# Shaping a nanobody against an Mth938-like domain-containing protein

A phenylalanine on a helix, flanked by charged residues, marks this site on the target, an Mth938-like domain-containing protein. Every structure and binding outcome described here is computed rather than measured.

Target sequence: MHIDSYQFGKIVIDGQSYTSDLIVLGDSVQADWWRKQGHSLTVEDLQTILKVKPSILVVGCGASGQMEVPDQTRQILKQHNIQIETFDSYKAVQKFNEFSEAGVNVAAAIHLTC

Starting nanobody: EVQLVESGGGLVQPGGSLTLSCAASGFTFSTYSMAWYRQAPGKKRELVAGINKRGKTAYMDSVKGRFTISRDNAKNSVYLQMNSLRAEDTAVYYCAAGPEGRLSNIYWGQGTLVTVSS

A model of the two together, with the target as the first chain:
């Protein structure tokens, strides 16, 4: 899976455009991904990640990086042996492609807007 | 039989450097992705860096700029150059291998201990 481009509110992945928040996996996209609280990423929002168990989750916290990832969420991911790195969504796209191209088991959860 | 054998671990001062090596046998090394993991005392094993068959690399932010992963397909070996070492880099370092495009890391070495202490 390769992220071709990202701009505010739009992401292109393997030639397909998306305008809603999403999770990118190694071989698929979970489109129309919704968080229960729009500015905060909770474990409830990451059930696919807990099932897939990537080695690393890259979180795109919005174009300006303002979405929060609470300590509880980080701790639960750590308990499941999932490392997490958080960035604004422009950098998150770059990091996902780097890990994916290097052969690392990586997933991304990307907030496309603010 | 597949073997991954790490070497090069030891005691080093903070700010120092160390090179880890991993010699691979029993599979077609040039077609596999390779990675280094580490496990600090009392912690879970964590990814450090990965490299695919074509030499593309990725690093965890905690080591980026200080560590360099490389491979030599003629020697069936992968390396981890560690510079500017810190106490938090103290861990057992493991070499891992997985098929290209699949990152399950099917094969693991026994590990080599790196201790960073004054």
């Amino acid at each position: 899976m390769h992220i071709d481009s990202y701009q505010f509110g739009k992401i292109v992945i393997d030639g397909q455009s998306y305008t809603s928040d999403l999770i990118v996996l190694g071989d698929s996209v979970q489109a129309d991904w919704w968080r229960k609280q729009g500015h905060s990423l909770t474990v409830e929002d990451l059930q696919t990640i807990l099932k897939v168990k990537p080695s690393i989750l890259v979180v795109g916290c919005g174009a300006s990086g303002q979405m929060e990832v609470p300590d509880q969420t980080r701790q639960i991911l750590k308990q499941h042996n999932i490392q997490i790195e958080t960035f604004d969504s422009y950098k998150a796209v770059q990091k996902f492609n780097e890990f994916s191209e290097a052969g690392v088991n990586v997933a991304a959860a990307i907030h496309l807007t603010c | 039989e597949v073997q991954l054998v790490e070497s090069g671990g030891g005691l080093v001062q903070p700010g120092g450097s160390l090179t880890l090596s991993c010699a691979a046998s029993g599979f077609t090394f040039s077609t596999y992705s390779m990675a280094w993991y580490r496990q600090a005392p009392g912690k879970k094993r964590e990814l450090v860096a990965g490299i695919n068959k074509r030499g593309k690399t990725a690093y965890m932010d905690s080591v980026k700029g200080r560590f360099t992963i490389s491979r030599d397909n003629a020697k069936n070996s992968v390396y981890l150059q560690m510079n500017s070492l810190r106490a938090e880099d103290t861990a057992v370092y493991y070499c891992a291998a997985g098929p290209e495009g699949r990152l399950s890391n099917i094969y693991w070495g026994q590990g080599t201990l790196v201790t960073v202490s004054s």

Numbering runs sequentially along each chain, not by an antibody scheme. Initially, binder L47, A58 and M60 rest against target F99, while binder D61 and K64 form salt bridges with target K95 and E98. Each step modifies the parent, meaning the best design so far.

## Step 1: I51Y

Problem: What does I51Y do in the binder's CDR2?

Solution: It is predicted to impair binding severely. Binder I51 only grazes target A102, and the tyrosine variant has no reliable pose. The ring may disturb the nanobody's own packing.

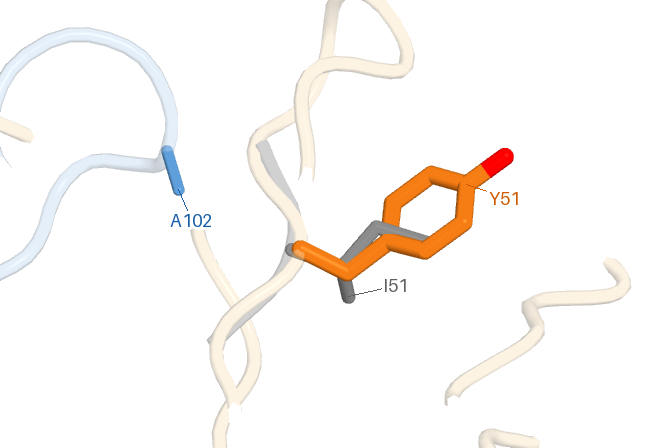
I51Y beside target A102, with the old side chain gray, the new one orange and the target blue. Throughout, dashed lines are the polar contacts of just the one model drawn; the text goes by what most predictions agree on, which may be fewer bonds.

## Step 2: S33W/I51W

Problem: How does S33W/I51W, spanning CDR1 and CDR2, fare?

Solution: Predicted affinity falls sharply. Both original residues brush target A102, and binder S33 also reaches target G103. With two bulky tryptophans, no convincing complex forms, and neither can be blamed individually.

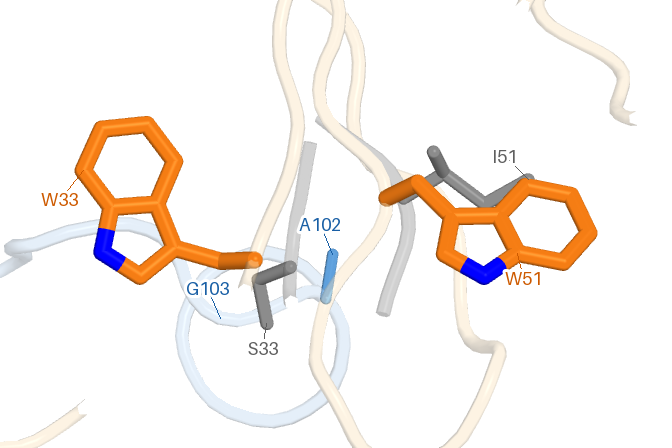
S33W/I51W overlaid on the parent's pose, with target A102 and G103.

## Step 3: N52L/Y59F

Problem: What follows when N52L/Y59F removes two polar groups from CDR2?

Solution: The variant is predicted to bind far worse. In the parent, binder N52 hydrogen-bonds to the backbone of target E101 and A102, and the backbone of binder Y59 bonds to target K95. The variant's placement is uncertain. Leucine may suit that polar backbone poorly, but the changes are not separated.

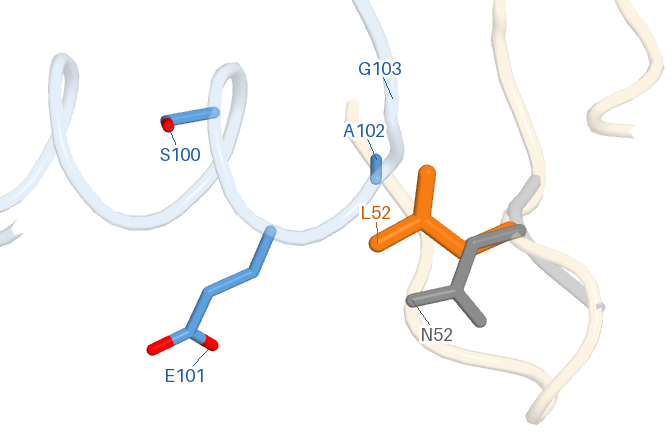
N52L overlaid on the parent's pose, with target S100 through G103.

## Step 4: A58V/L103Y

Problem: What is the effect of A58V/L103Y, in CDR2 and CDR3?

Solution: The predicted effect is negative. Binder A58 lies against target E98 and F99, and binder L103 against the target's G103–N105 loop. Enlarging both leaves no dependable pose, possibly through crowding.

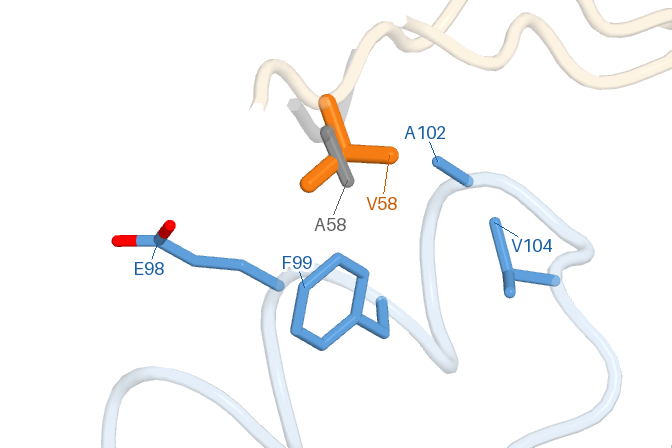
A58V with target E98, F99, A102 and V104.

## Step 5: I51F

Problem: How does I51F, a ring without tyrosine's hydroxyl, behave?

Solution: Predicted affinity falls steeply. The light contact with target A102 gives way to an uncertain pose, suggesting that the trouble at binder position 51 is aromatic bulk.

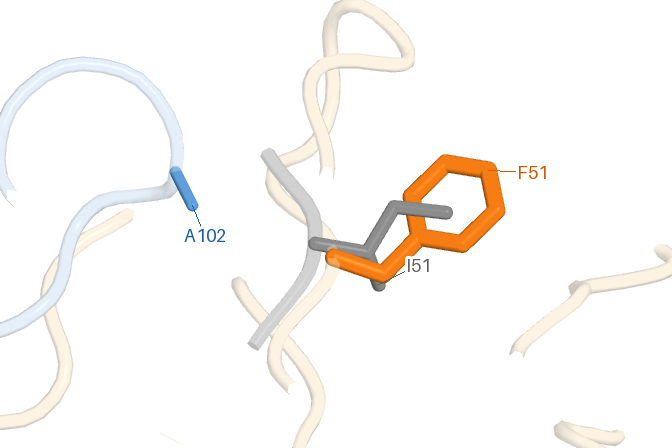
I51F beside target A102.

## Step 6: S104D

Problem: What happens when S104D adds a negative charge to CDR3?

Solution: Predicted binding is about unchanged, and the parent stays. The serine has no lasting contact, whereas aspartate skims target S55 and N105. Any gain may be offset by two lost hydrogen bonds, from binder Y37 to target S55 and between the backbones of binder N52 and target A102.

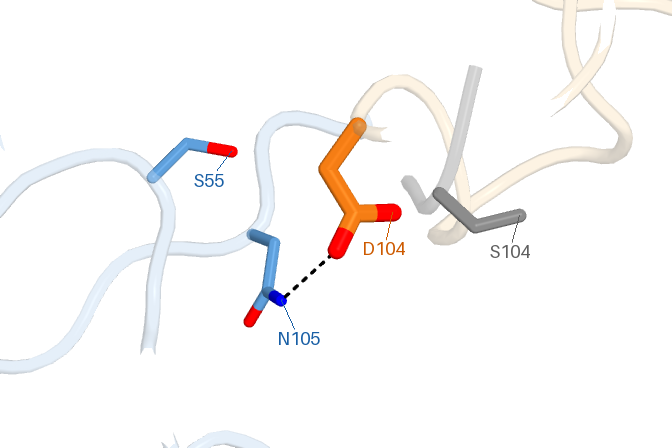
S104D near target S55 and N105, with the parent overlaid on the new pose.

## Step 7: A58M/L103Y

Problem: How does A58M/L103Y, with its flexible methionine, fare?

Solution: It is predicted to impair binding. The parent's packing against the target helix and loop is replaced by no trustworthy arrangement. Because L103Y recurs from step 4, methionine's own effect remains unknown.

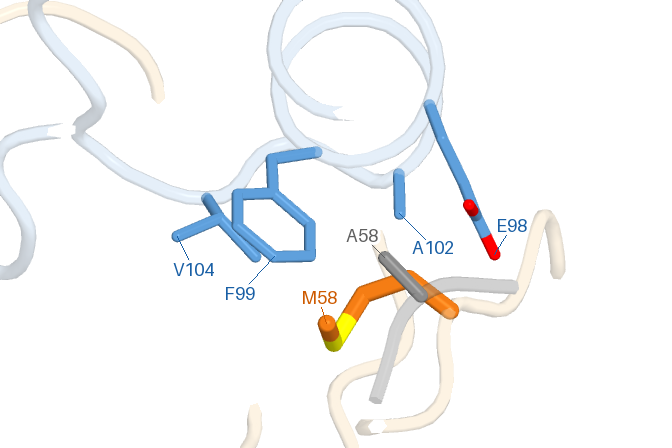
A58M with target E98, F99, A102 and V104.

## Step 8: A58S

Problem: What does the small, polar change A58S do alone?

Solution: The nanobody is predicted to bind worse, and it cannot be placed reliably. Alanine's methyl group probably suits the nonpolar face of target F99, where a hydroxyl could lose water without finding a partner.

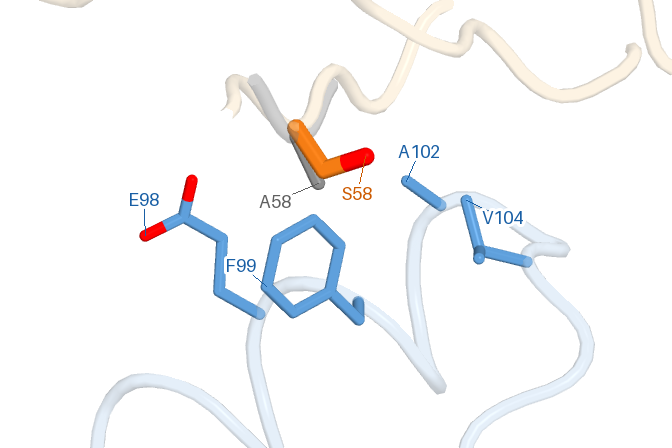
A58S with target E98, F99, A102 and V104.

## Step 9: N52S

Problem: What comes of shortening a polar CDR2 side chain with N52S?

Solution: Predicted affinity rises, and this variant becomes the parent. Serine gives up the hydrogen bond to target E101 but keeps the packing and backbone pairing with target A102. A smaller residue may fit more comfortably, although no new contact explains the gain.

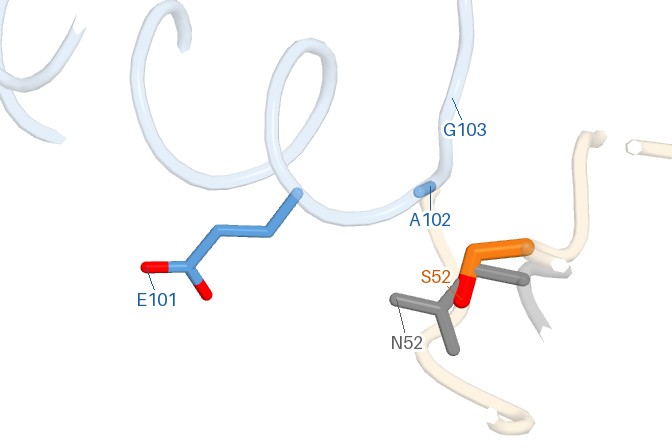
N52S with target E101, A102 and G103.

## Step 10: G98D

Problem: How does G98D in CDR3 affect the design?

Solution: It is predicted to improve binding and is carried forward. Glycine has no stable contact, while aspartate lightly meets target G103 and N105. Binder Y37 loses its bond to target S55, and binder D61 loses both its backbone bond and its like-charge proximity to target E85. Reduced repulsion or a stiffer CDR3 could be responsible.

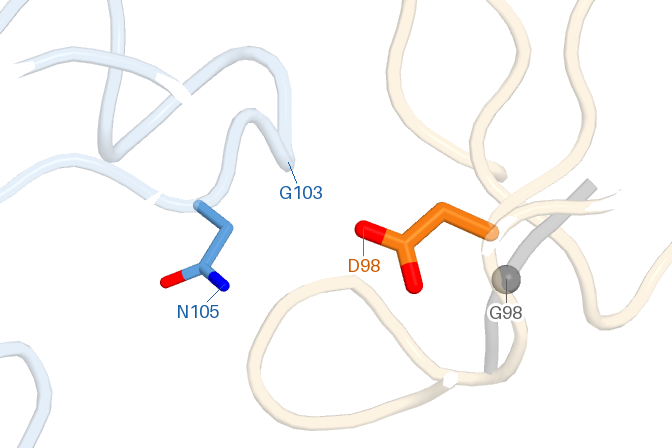
G98D with target G103 and N105.

## Step 11: K56R

Problem: Does exchanging positive residues in CDR2, K56R, matter?

Solution: The predicted effect is neutral, so the parent stands. Lysine grazes target E101 and A102, whereas arginine lies against E101 and forms a salt bridge. Competition from water may limit that bridge's value.

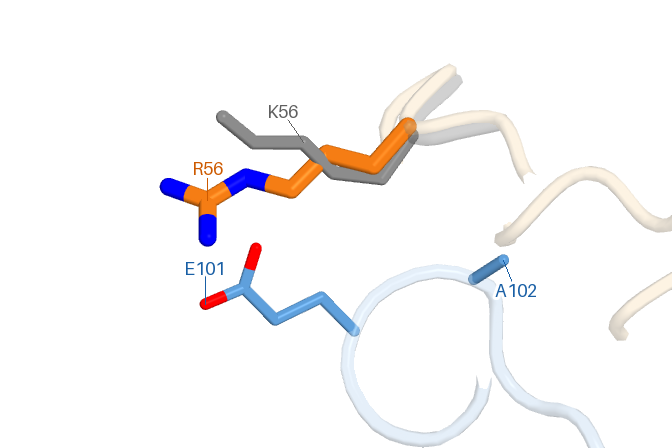
K56R with target E101 and A102.

## Step 12: Y59H/R102L

Problem: What results from Y59H/R102L, in CDR2 and CDR3?

Solution: Predicted affinity holds roughly level, and neither change is kept. Histidine preserves the bond to target K95, which uses the binder's backbone. Leucine loses only arginine's marginal contact with target N105.

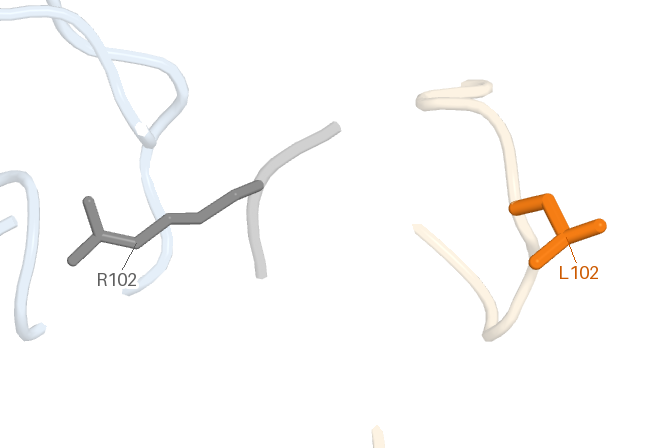
R102L, with the parent overlaid on the new pose and no target residue near enough to draw.

## Step 13: D98G/N105P

Problem: What does D98G/N105P do to the binder through CDR3?

Solution: It is predicted to impair binding. Glycine drops the light contacts with target G103 and N105, while proline newly brushes target S55. Binder Y37 and D61 regain their hydrogen bonds, and binder E46 meets target Q83, evidently without compensating. Undoing step 10 is a plausible cause, though proline may contribute.

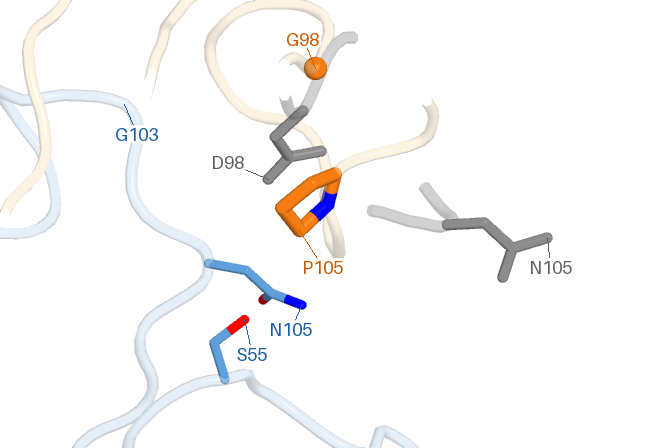
D98G/N105P with target S55, G103 and N105.

## Step 14: T57A

Problem: How does trimming a CDR2 side chain with T57A turn out?

Solution: The variant is predicted to bind about as well and is not adopted. A faint contact with target E98 disappears and one with target A102 remains, suggesting that threonine contributes little.

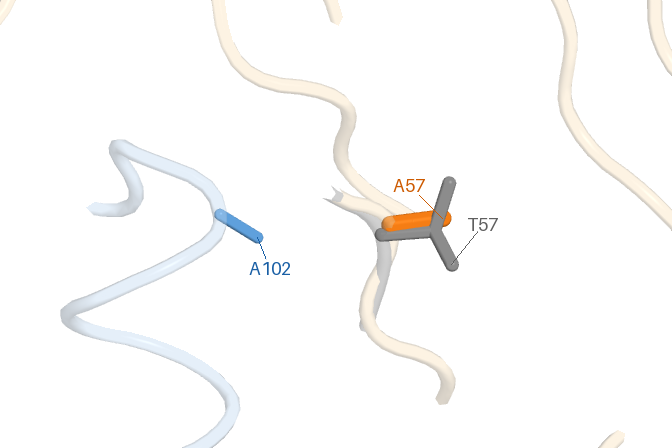
T57A beside target A102.

## Step 15: Y59M

Problem: What happens when Y59M removes a ring from CDR2?

Solution: Predicted affinity falls. The binder's backbone still bonds to target K95 and adds a bond to target E98, so the contacts do not explain the loss. Since histidine is tolerated in step 12, a ring here may support the binder's shape.

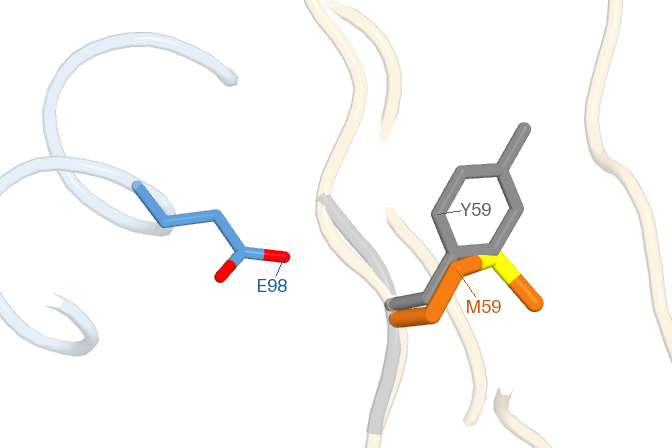
Y59M beside target E98.

## Step 16: K56R/S104G

Problem: How does K56R/S104G, in CDR2 and CDR3, fare?

Solution: The predicted effect is positive, and both changes are kept. Arginine, like lysine, merely skims target E101 and A102, and binder position 104 has no persistent contact before or after. K56R alone is neutral on this parent, which points to S104G or the combination. The contacts offer no explanation, but glycine might ease the loop's geometry.

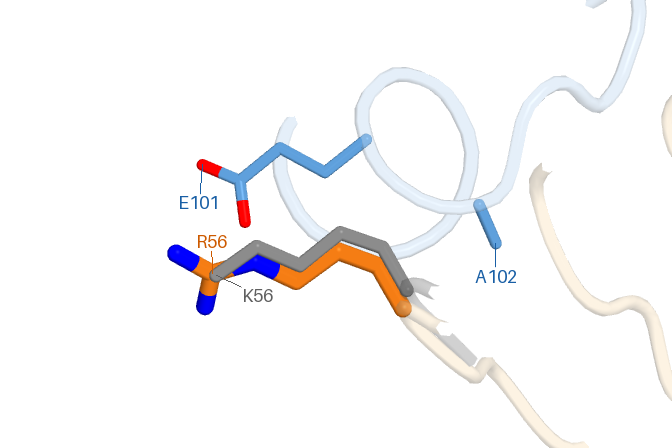
K56R with target E101 and A102.

## The resulting design

The best design carries N52S/K56R/G98D/S104G and is predicted to bind far better than the start, with moderate confidence in its modelled interface.

Final nanobody: EVQLVESGGGLVQPGGSLTLSCAASGFTFSTYSMAWYRQAPGKKRELVAGISKRGRTAYMDSVKGRFTISRDNAKNSVYLQMNSLRAEDTAVYYCAADPEGRLGNIYWGQGTLVTVSS

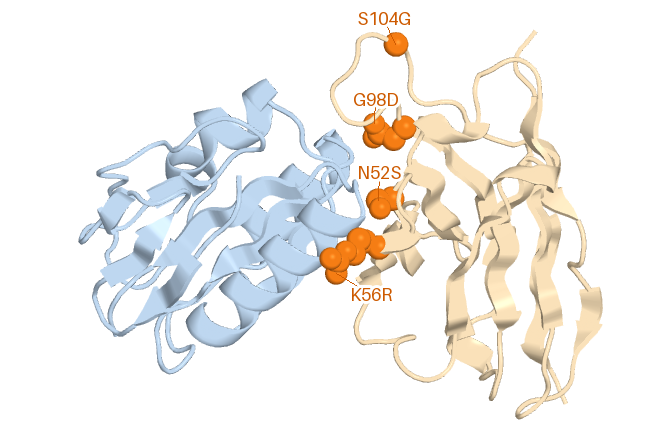
The final complex, with the target pale blue, the binder pale orange and side chains differing from the start as orange spheres.

## What this target wants

The predictions favor nonpolar binder residues L47, A58 and M60 around target F99, bordered by charge pairs: binder D61 with target K91 and K95, and binder K64 with target E98. Backbone hydrogen bonds join binder L47, S52 and Y59 to target Q83, A102 and K95, respectively, while binder S33 bonds to the backbone of target G103.

On the binder, they favor small, polar serine at 52, alanine at 58, a ring at 59, aspartate at 98, and glycine at 104 together with arginine at 56. They disfavor aromatics at 51, serine at 58 and methionine at 59, as well as the pairs S33W/I51W, N52L/Y59F and L103Y with a larger residue at 58.